Interviewer: The target is a DUF1799 domain-containing protein from Roseobacteraceae.

Target sequence: MEPDVGAVWAEHVPAVEAFLVCQTQWRWVPRYGARDRAAGLDYAGCDVALRHAGIEVTPELWEQFRVIELAAKAALNEG

Starting nanobody, numbered sequentially along the chain: QVQLVESGGGLVQPGRSLRLSCAASGYTFIIFYMAWYRQAPGKQRELVASILINGIPYYADSVKGRFTISRDNGKNTVYLQMNSLKPEDTAVYYCNVNLTNYWGQGTQVTVSS

Predicted starting complex, target first:
């Protein structure tokens, strides 16, 4: 059984949807001889995108969003 | 253009296993979320299992403990290991990437004695 460390996965789809709406907002840092490194999402751009997508951001959704962002950032920079 | 190709379905007896695969191609964004859905005749398409880019999975209650989802990020491929199959698992199985409206033809799974 996988522990639910600080995240509420029972409602994972809304947080995933919000994150995917924001996937165009990655800030990239160029690297010599390698793929660009993801530096993080631009939250101002995320706010605009989420508002236009009609997604209401509660403190709970935002917490899950940040967990997903961190996991995605690590995966993007691996390799 | 985006192509999703599901495979691995078949006709099996109850209690047996199948392993589904789905390869995504032509998708220019990074695939952060992959999922398996299924649709039985006369029913709505339902989420079966999903997996984030870092490997964290989700399972519908009806399949938890029997199905295992996994992904190969280098190949943009998602897998579904289906053990202890039951007649109620009979459906066309579809994969999905990033909650898009892109769908393949699916792969038929039939569990019948």
């Amino acid at each position: 059984m996988e522990p639910d460390v600080g995240a509420v996965w029972a409602e994972h789809v809304p947080a995933v949807e919000a994150f995917l709406v924001c996937q165009t907002q990655w800030r990239w840092v160029p690297r010599y001889g390698a793929r660009d490194r993801a530096a993080g999402l631009d939250y101002a751009g995320c706010d605009v995108a989420l508002r236009h997508a009609g997604i209401e951001v509660t403190p709970e959704l935002w917490e899950q969003f940040r967990v997903i962002e961190l996991a995605a950032k690590a995966a993007l920079n691996e390799g | 253009q985006v192509q999703l190709v599901e495979s691995g379905g078949g006709l099996v007896q109850p209690g047996r296993s199948l392993r589904l695969s789905c390869a995504a191609s032509g998708y220019t964004f990074i695939i952060f979320y992959m999922a398996w859905y299924r649709q039985a005749p006369g029913k709505q398409r339902e989420l079966v299992a999903s997996i984030l880019i870092n490997g964290i999975p989700y399972y519908a209650d009806s399949v938890k403990g029997r199905f295992t989802i996994s992904r190969d990020n280098g190949k943009n491929t998602v897998y579904l290991q289906m053990n202890s199959l039951k007649p109620e698992d009979t459906a066309v199985y579809y994969c999905n990437v990033n909650l898009t409206n892109y769908w393949g033809q699916g792969t038929q799974v039939t569990v019948s004695s």

Designer: All structures and outcomes here are computed predictions about the interface, not measurements.

Interviewer: The first round makes F29M and F32I in the binder's CDR1. What happens?

Designer: The pair is predicted to strengthen binding and gives the working design. M29 reaches target Q23, where F29 had no steady partner. The smaller I32 keeps target F19 and L20 and adds V16, though A72 and L76 drop away. Binder Y33 loses its hydrogen bond to target H12, while the backbone of binder I56 gains one. Neither substitution can take sole credit.

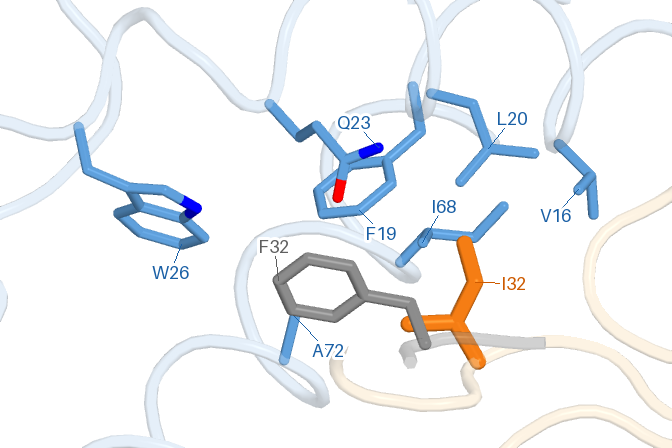
F32I beside target V16, F19 and L20, with the old side chain gray, the new one orange and target residues blue. In every panel, a dashed line is a polar contact in that particular model; some don't hold up in repeat predictions, and the text doesn't count them.

Interviewer: Next, Y33W in CDR1 with L52G in CDR2?

Designer: That variant is far less likely to bind, by the model, and cannot be placed reliably. Y33 lay against target H12, V13 and V16, and L52 against W9, H12 and I68. Tryptophan may crowd the first site, or glycine may leave the second hollow.

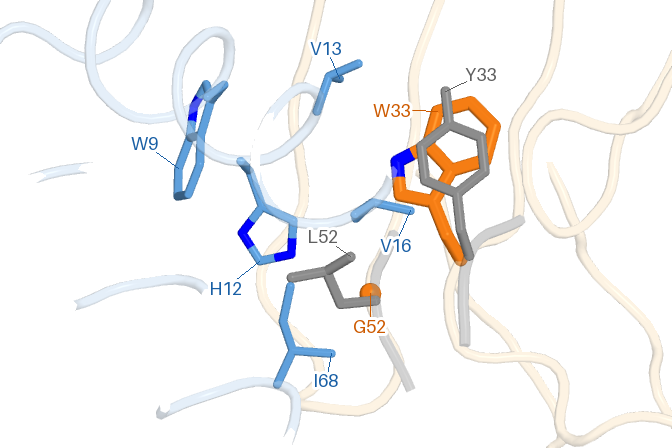
Y33W and L52G with target W9, H12, V16 and I68.

Interviewer: What about I32E, I51T and I56V?

Designer: They are predicted to destabilize the complex greatly, leaving no trustworthy arrangement. One suspect is glutamate, which brings charge to where I32 met the target's hydrophobic V16, F19 and L20. But I51 and I56, both beside target H12, change too.

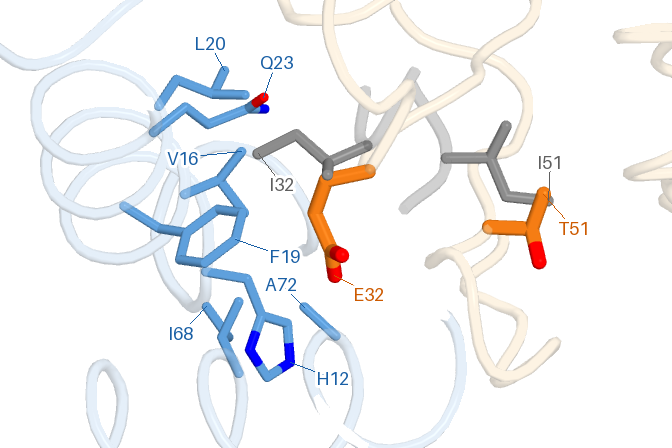
I32E and I51T with target H12, V16, F19 and L20.

Interviewer: And P57H and Y58L in CDR2, plus L99N in CDR3?

Designer: The modelled interaction gets stronger, and all three carry forward. N99 hydrogen-bonds to target E17, which leucine could only rest against, and keeps V13 while releasing V16. L58 retains target E11 and H12 but not A10. H57, like the proline, only grazes target H12, and binder I56 loses its backbone hydrogen bond. An amide plausibly suits the acidic E17, though its share of the gain is unknown.

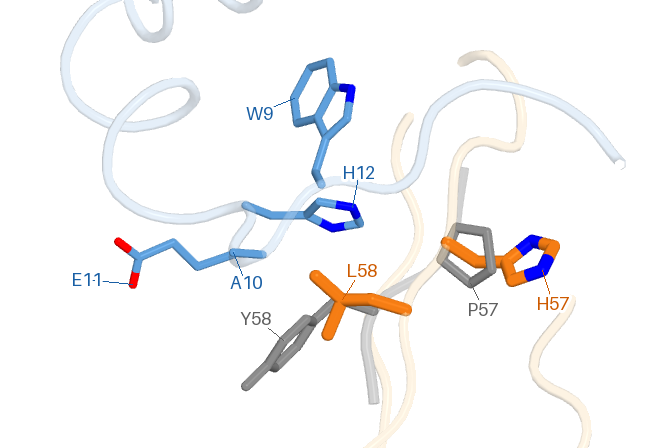
Y58L and P57H with target A10, E11 and H12.

Interviewer: How do I32P and Y33F fare?

Designer: This is expected to be a much weaker binder, with no dependable fit. Proline restricts the backbone where I32 met target V16, F19 and L20, and phenylalanine removes Y33's hydroxyl near target H12. Either could be responsible.

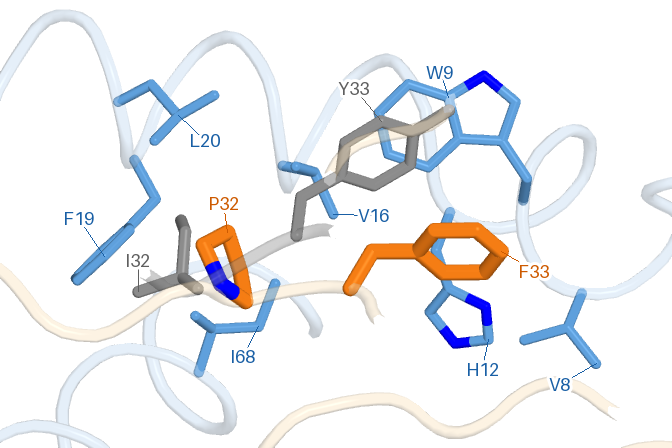
I32P and Y33F with target H12, V16, F19 and L20.

Interviewer: What does L58Y do alone?

Designer: Restoring tyrosine is predicted to weaken binding sharply. It touches target A10 instead of E11 and H12, and binder N99 loses target V13. The starting design accommodated tyrosine here, so leucine's advantage may depend on the surrounding residues.

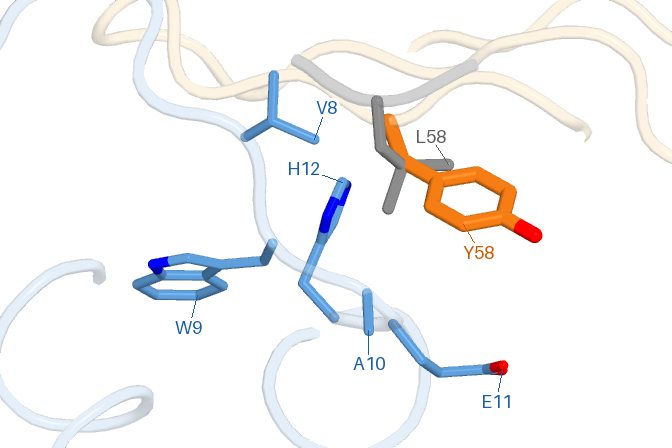
L58Y with target A10, E11 and H12.

Interviewer: And L52W?

Designer: By the model, binding becomes far less likely, and the nanobody has no convincing position. Leucine sat among target W9, H12 and I68, where tryptophan is probably too bulky. The earlier glycine variant also fits a need for medium size, though it carried another change.

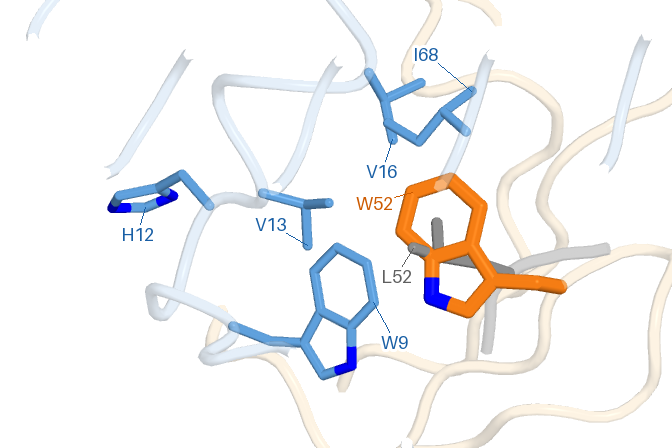
L52W with target W9, H12 and I68.

Interviewer: What comes of M29D in CDR1?

Designer: It is predicted to stabilize the complex and joins the working design. Methionine simply leaned on target Q23, whereas aspartate forms a hydrogen bond with it. Binder L58 also picks up target W9. A glutamine's amide can donate to a carboxylate, which probably makes aspartate the better partner.

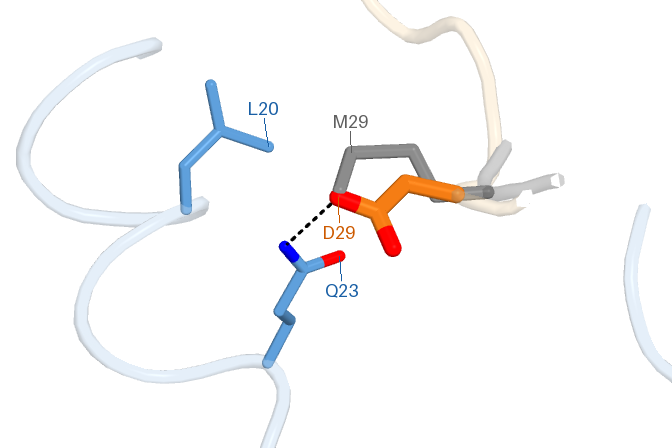
M29D with target L20 and Q23.

Interviewer: Now I56V on its own?

Designer: The modelled interaction gets weaker. Isoleucine rested on target W9, while valine loses that contact and merely brushes H12. Being a carbon shorter, it seems unable to reach the ring.

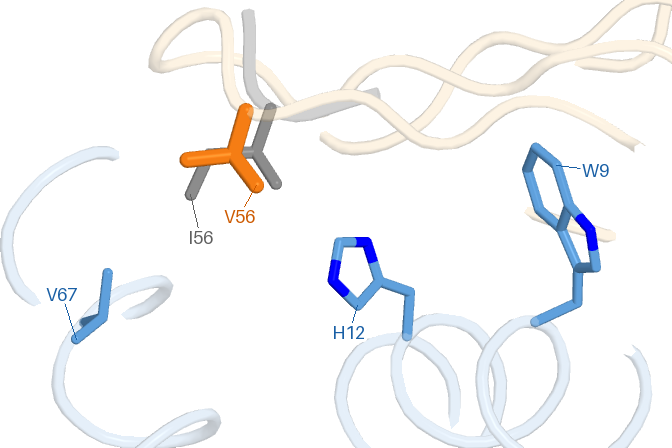
I56V with target W9 and H12.

Interviewer: This round combines S50N, H57T and L58M in CDR2.

Designer: Together they are predicted to weaken binding greatly. N50 trades serine's hydrogen bond to target H12 for contact with W9. T57 has no steady partner, and M58 exchanges target E11 for V8. Binder L47 gains target W9, but binder L52 and I56 lose it, and binder N54 leaves target A71. The new contacts apparently cannot make up for the displaced loop.

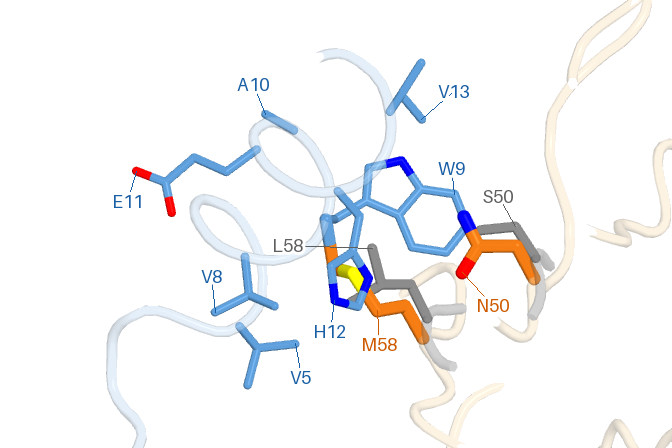
L58M and S50N with target V8, W9, E11 and H12.

Interviewer: Then N54M with H57K?

Designer: The result is much less likely to bind, by the model, and its placement is uncertain. N54 lay against the target's small A71, and H57 skimmed target H12. A longer chain at 54 or a positive charge at 57 might disturb the loop.

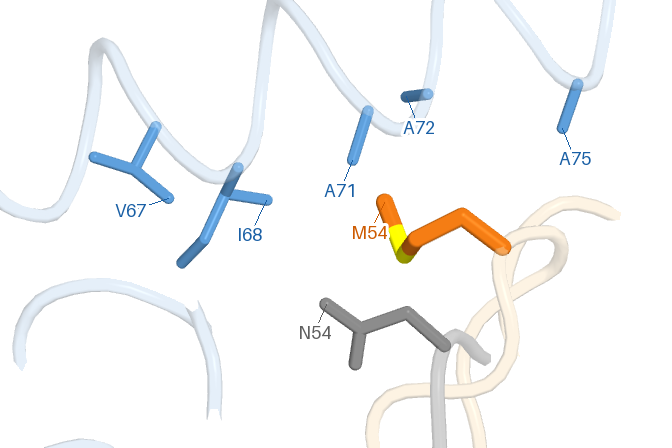
N54M with target V67, I68 and A71.

Interviewer: What happens with I51L?

Designer: A much weaker binder is expected. Isoleucine hardly met target H12 and leucine has no steady contact, so direct contacts explain little. However, binder L52 and I56 lose target W9, and binder N54 shifts from target A71 to V67. I infer that I51 supports the shape of CDR2.

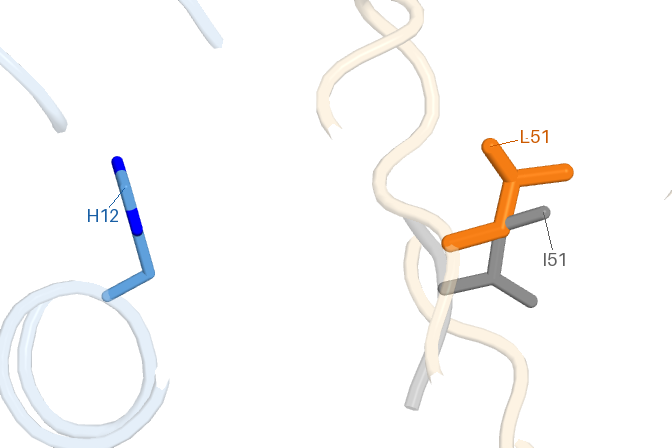
I51L with target H12.

Interviewer: How about D29L and I56M?

Designer: Binding is predicted to weaken. Leucine cannot keep aspartate's hydrogen bond to target Q23 and only grazes it, while M56 still meets target W9. The lost bond is the likelier cause, although methionine may contribute.

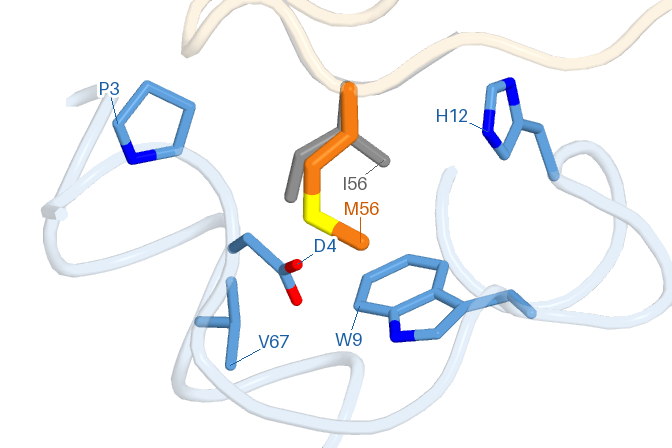
I56M with target W9 and H12.

Interviewer: And I30N in CDR1 with N99L?

Designer: These are predicted to destabilize the complex substantially. I30 nestled against target A72 and L76, which the polar asparagine scarcely reaches. L99 regains target V16 but gives up the hydrogen bond to E17. Binder Y33 also loses target V13, and binder L58 loses target W9. Both sites seem less well matched.

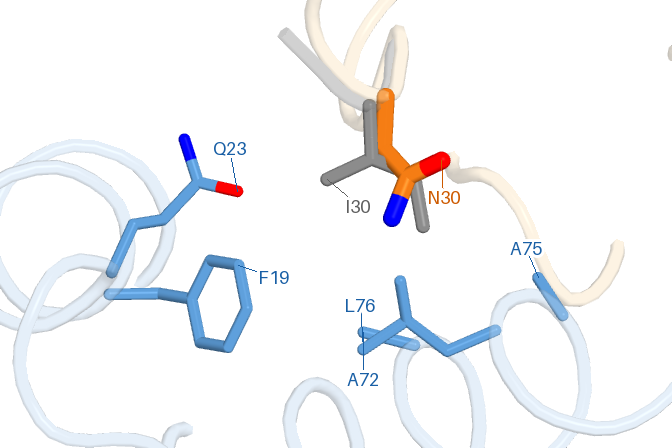
I30N with target Q23, A72 and L76.

Interviewer: What does I53F do in CDR2?

Designer: The modelled interaction gets far weaker. The contact moves from target A71 to A75, one helical turn along. The ring may fit that alanine surface poorly, but this small shift doesn't explain so large a loss.

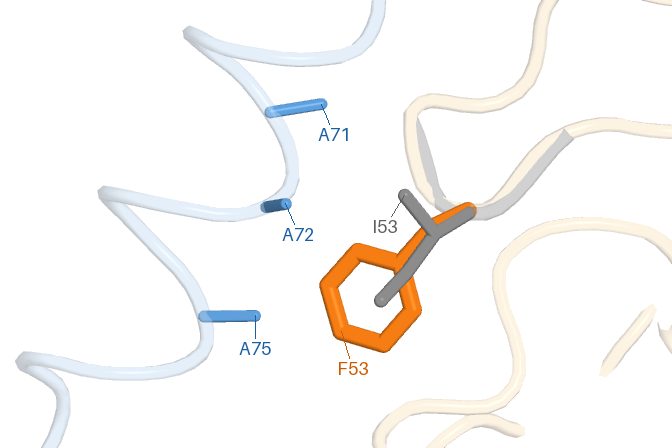
I53F with target A71, A72 and A75.

Interviewer: And D29G, I32F and H57A?

Designer: This is expected to be a far weaker binder, without a reliable docking position. Glycine removes the side chain that bonded to target Q23, and alanine trims a marginal contact with H12. Phenylalanine adds bulk where I32 now meets target V16, F19, I68 and A72, but the starting design had it too, so it cannot simply be blamed.

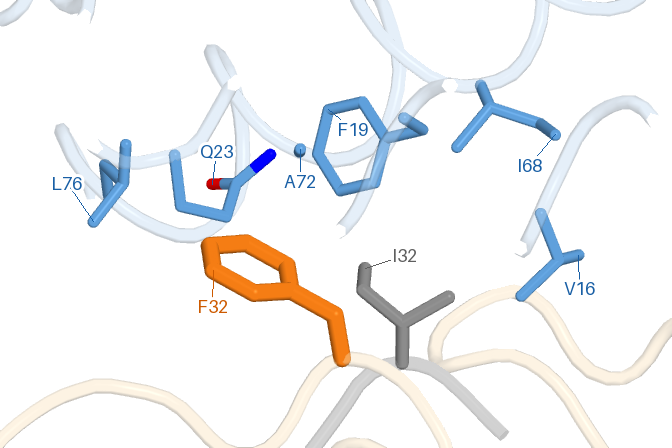
I32F with target V16, F19, I68 and A72.

Interviewer: Which design comes out best overall?

Designer: The working design from the M29D round. It carries F29D, F32I, P57H, Y58L and L99N, and is predicted to bind far more strongly than the start, with a confidently modelled interface.

Final sequence: QVQLVESGGGLVQPGRSLRLSCAASGYTDIIIYMAWYRQAPGKQRELVASILINGIHLYADSVKGRFTISRDNGKNTVYLQMNSLKPEDTAVYYCNVNNTNYWGQGTQVTVSS

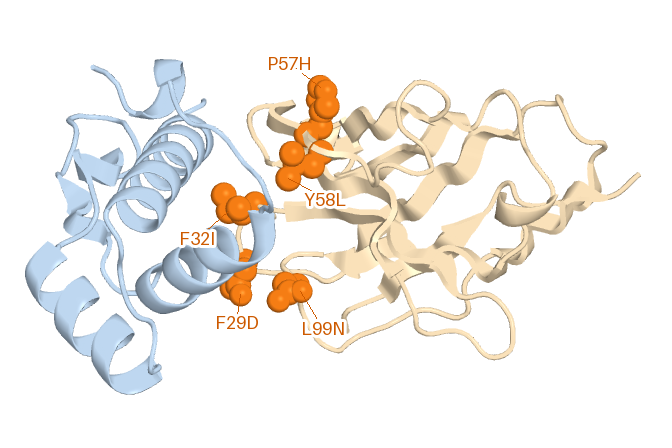
The whole final complex, with the target pale blue, the binder pale orange and side chains that differ from the start as orange spheres.

Interviewer: So what does this target want from a binder?

Designer: The predictions favor medium-sized hydrophobic side chains, flanked by hydrogen bonds. Binder I30 and I32 cover the helical surface around target F19, A72 and L76, and binder Y33 covers target H12, V13 and V16. Binder L52, I56 and L58 gather around target W9, while binder I53 and N54 meet target A71. The favored polar pairs are binder D29 with target Q23, binder S50 with target H12, and binder N99 with target E17.

In the binder, the predictions argue against large aromatics at 52, 53 and 58, shortening I56, and even a conservative swap at I51. Charge or proline at 32 and a polar residue at 30 also look unfavorable, though those appear only alongside other substitutions.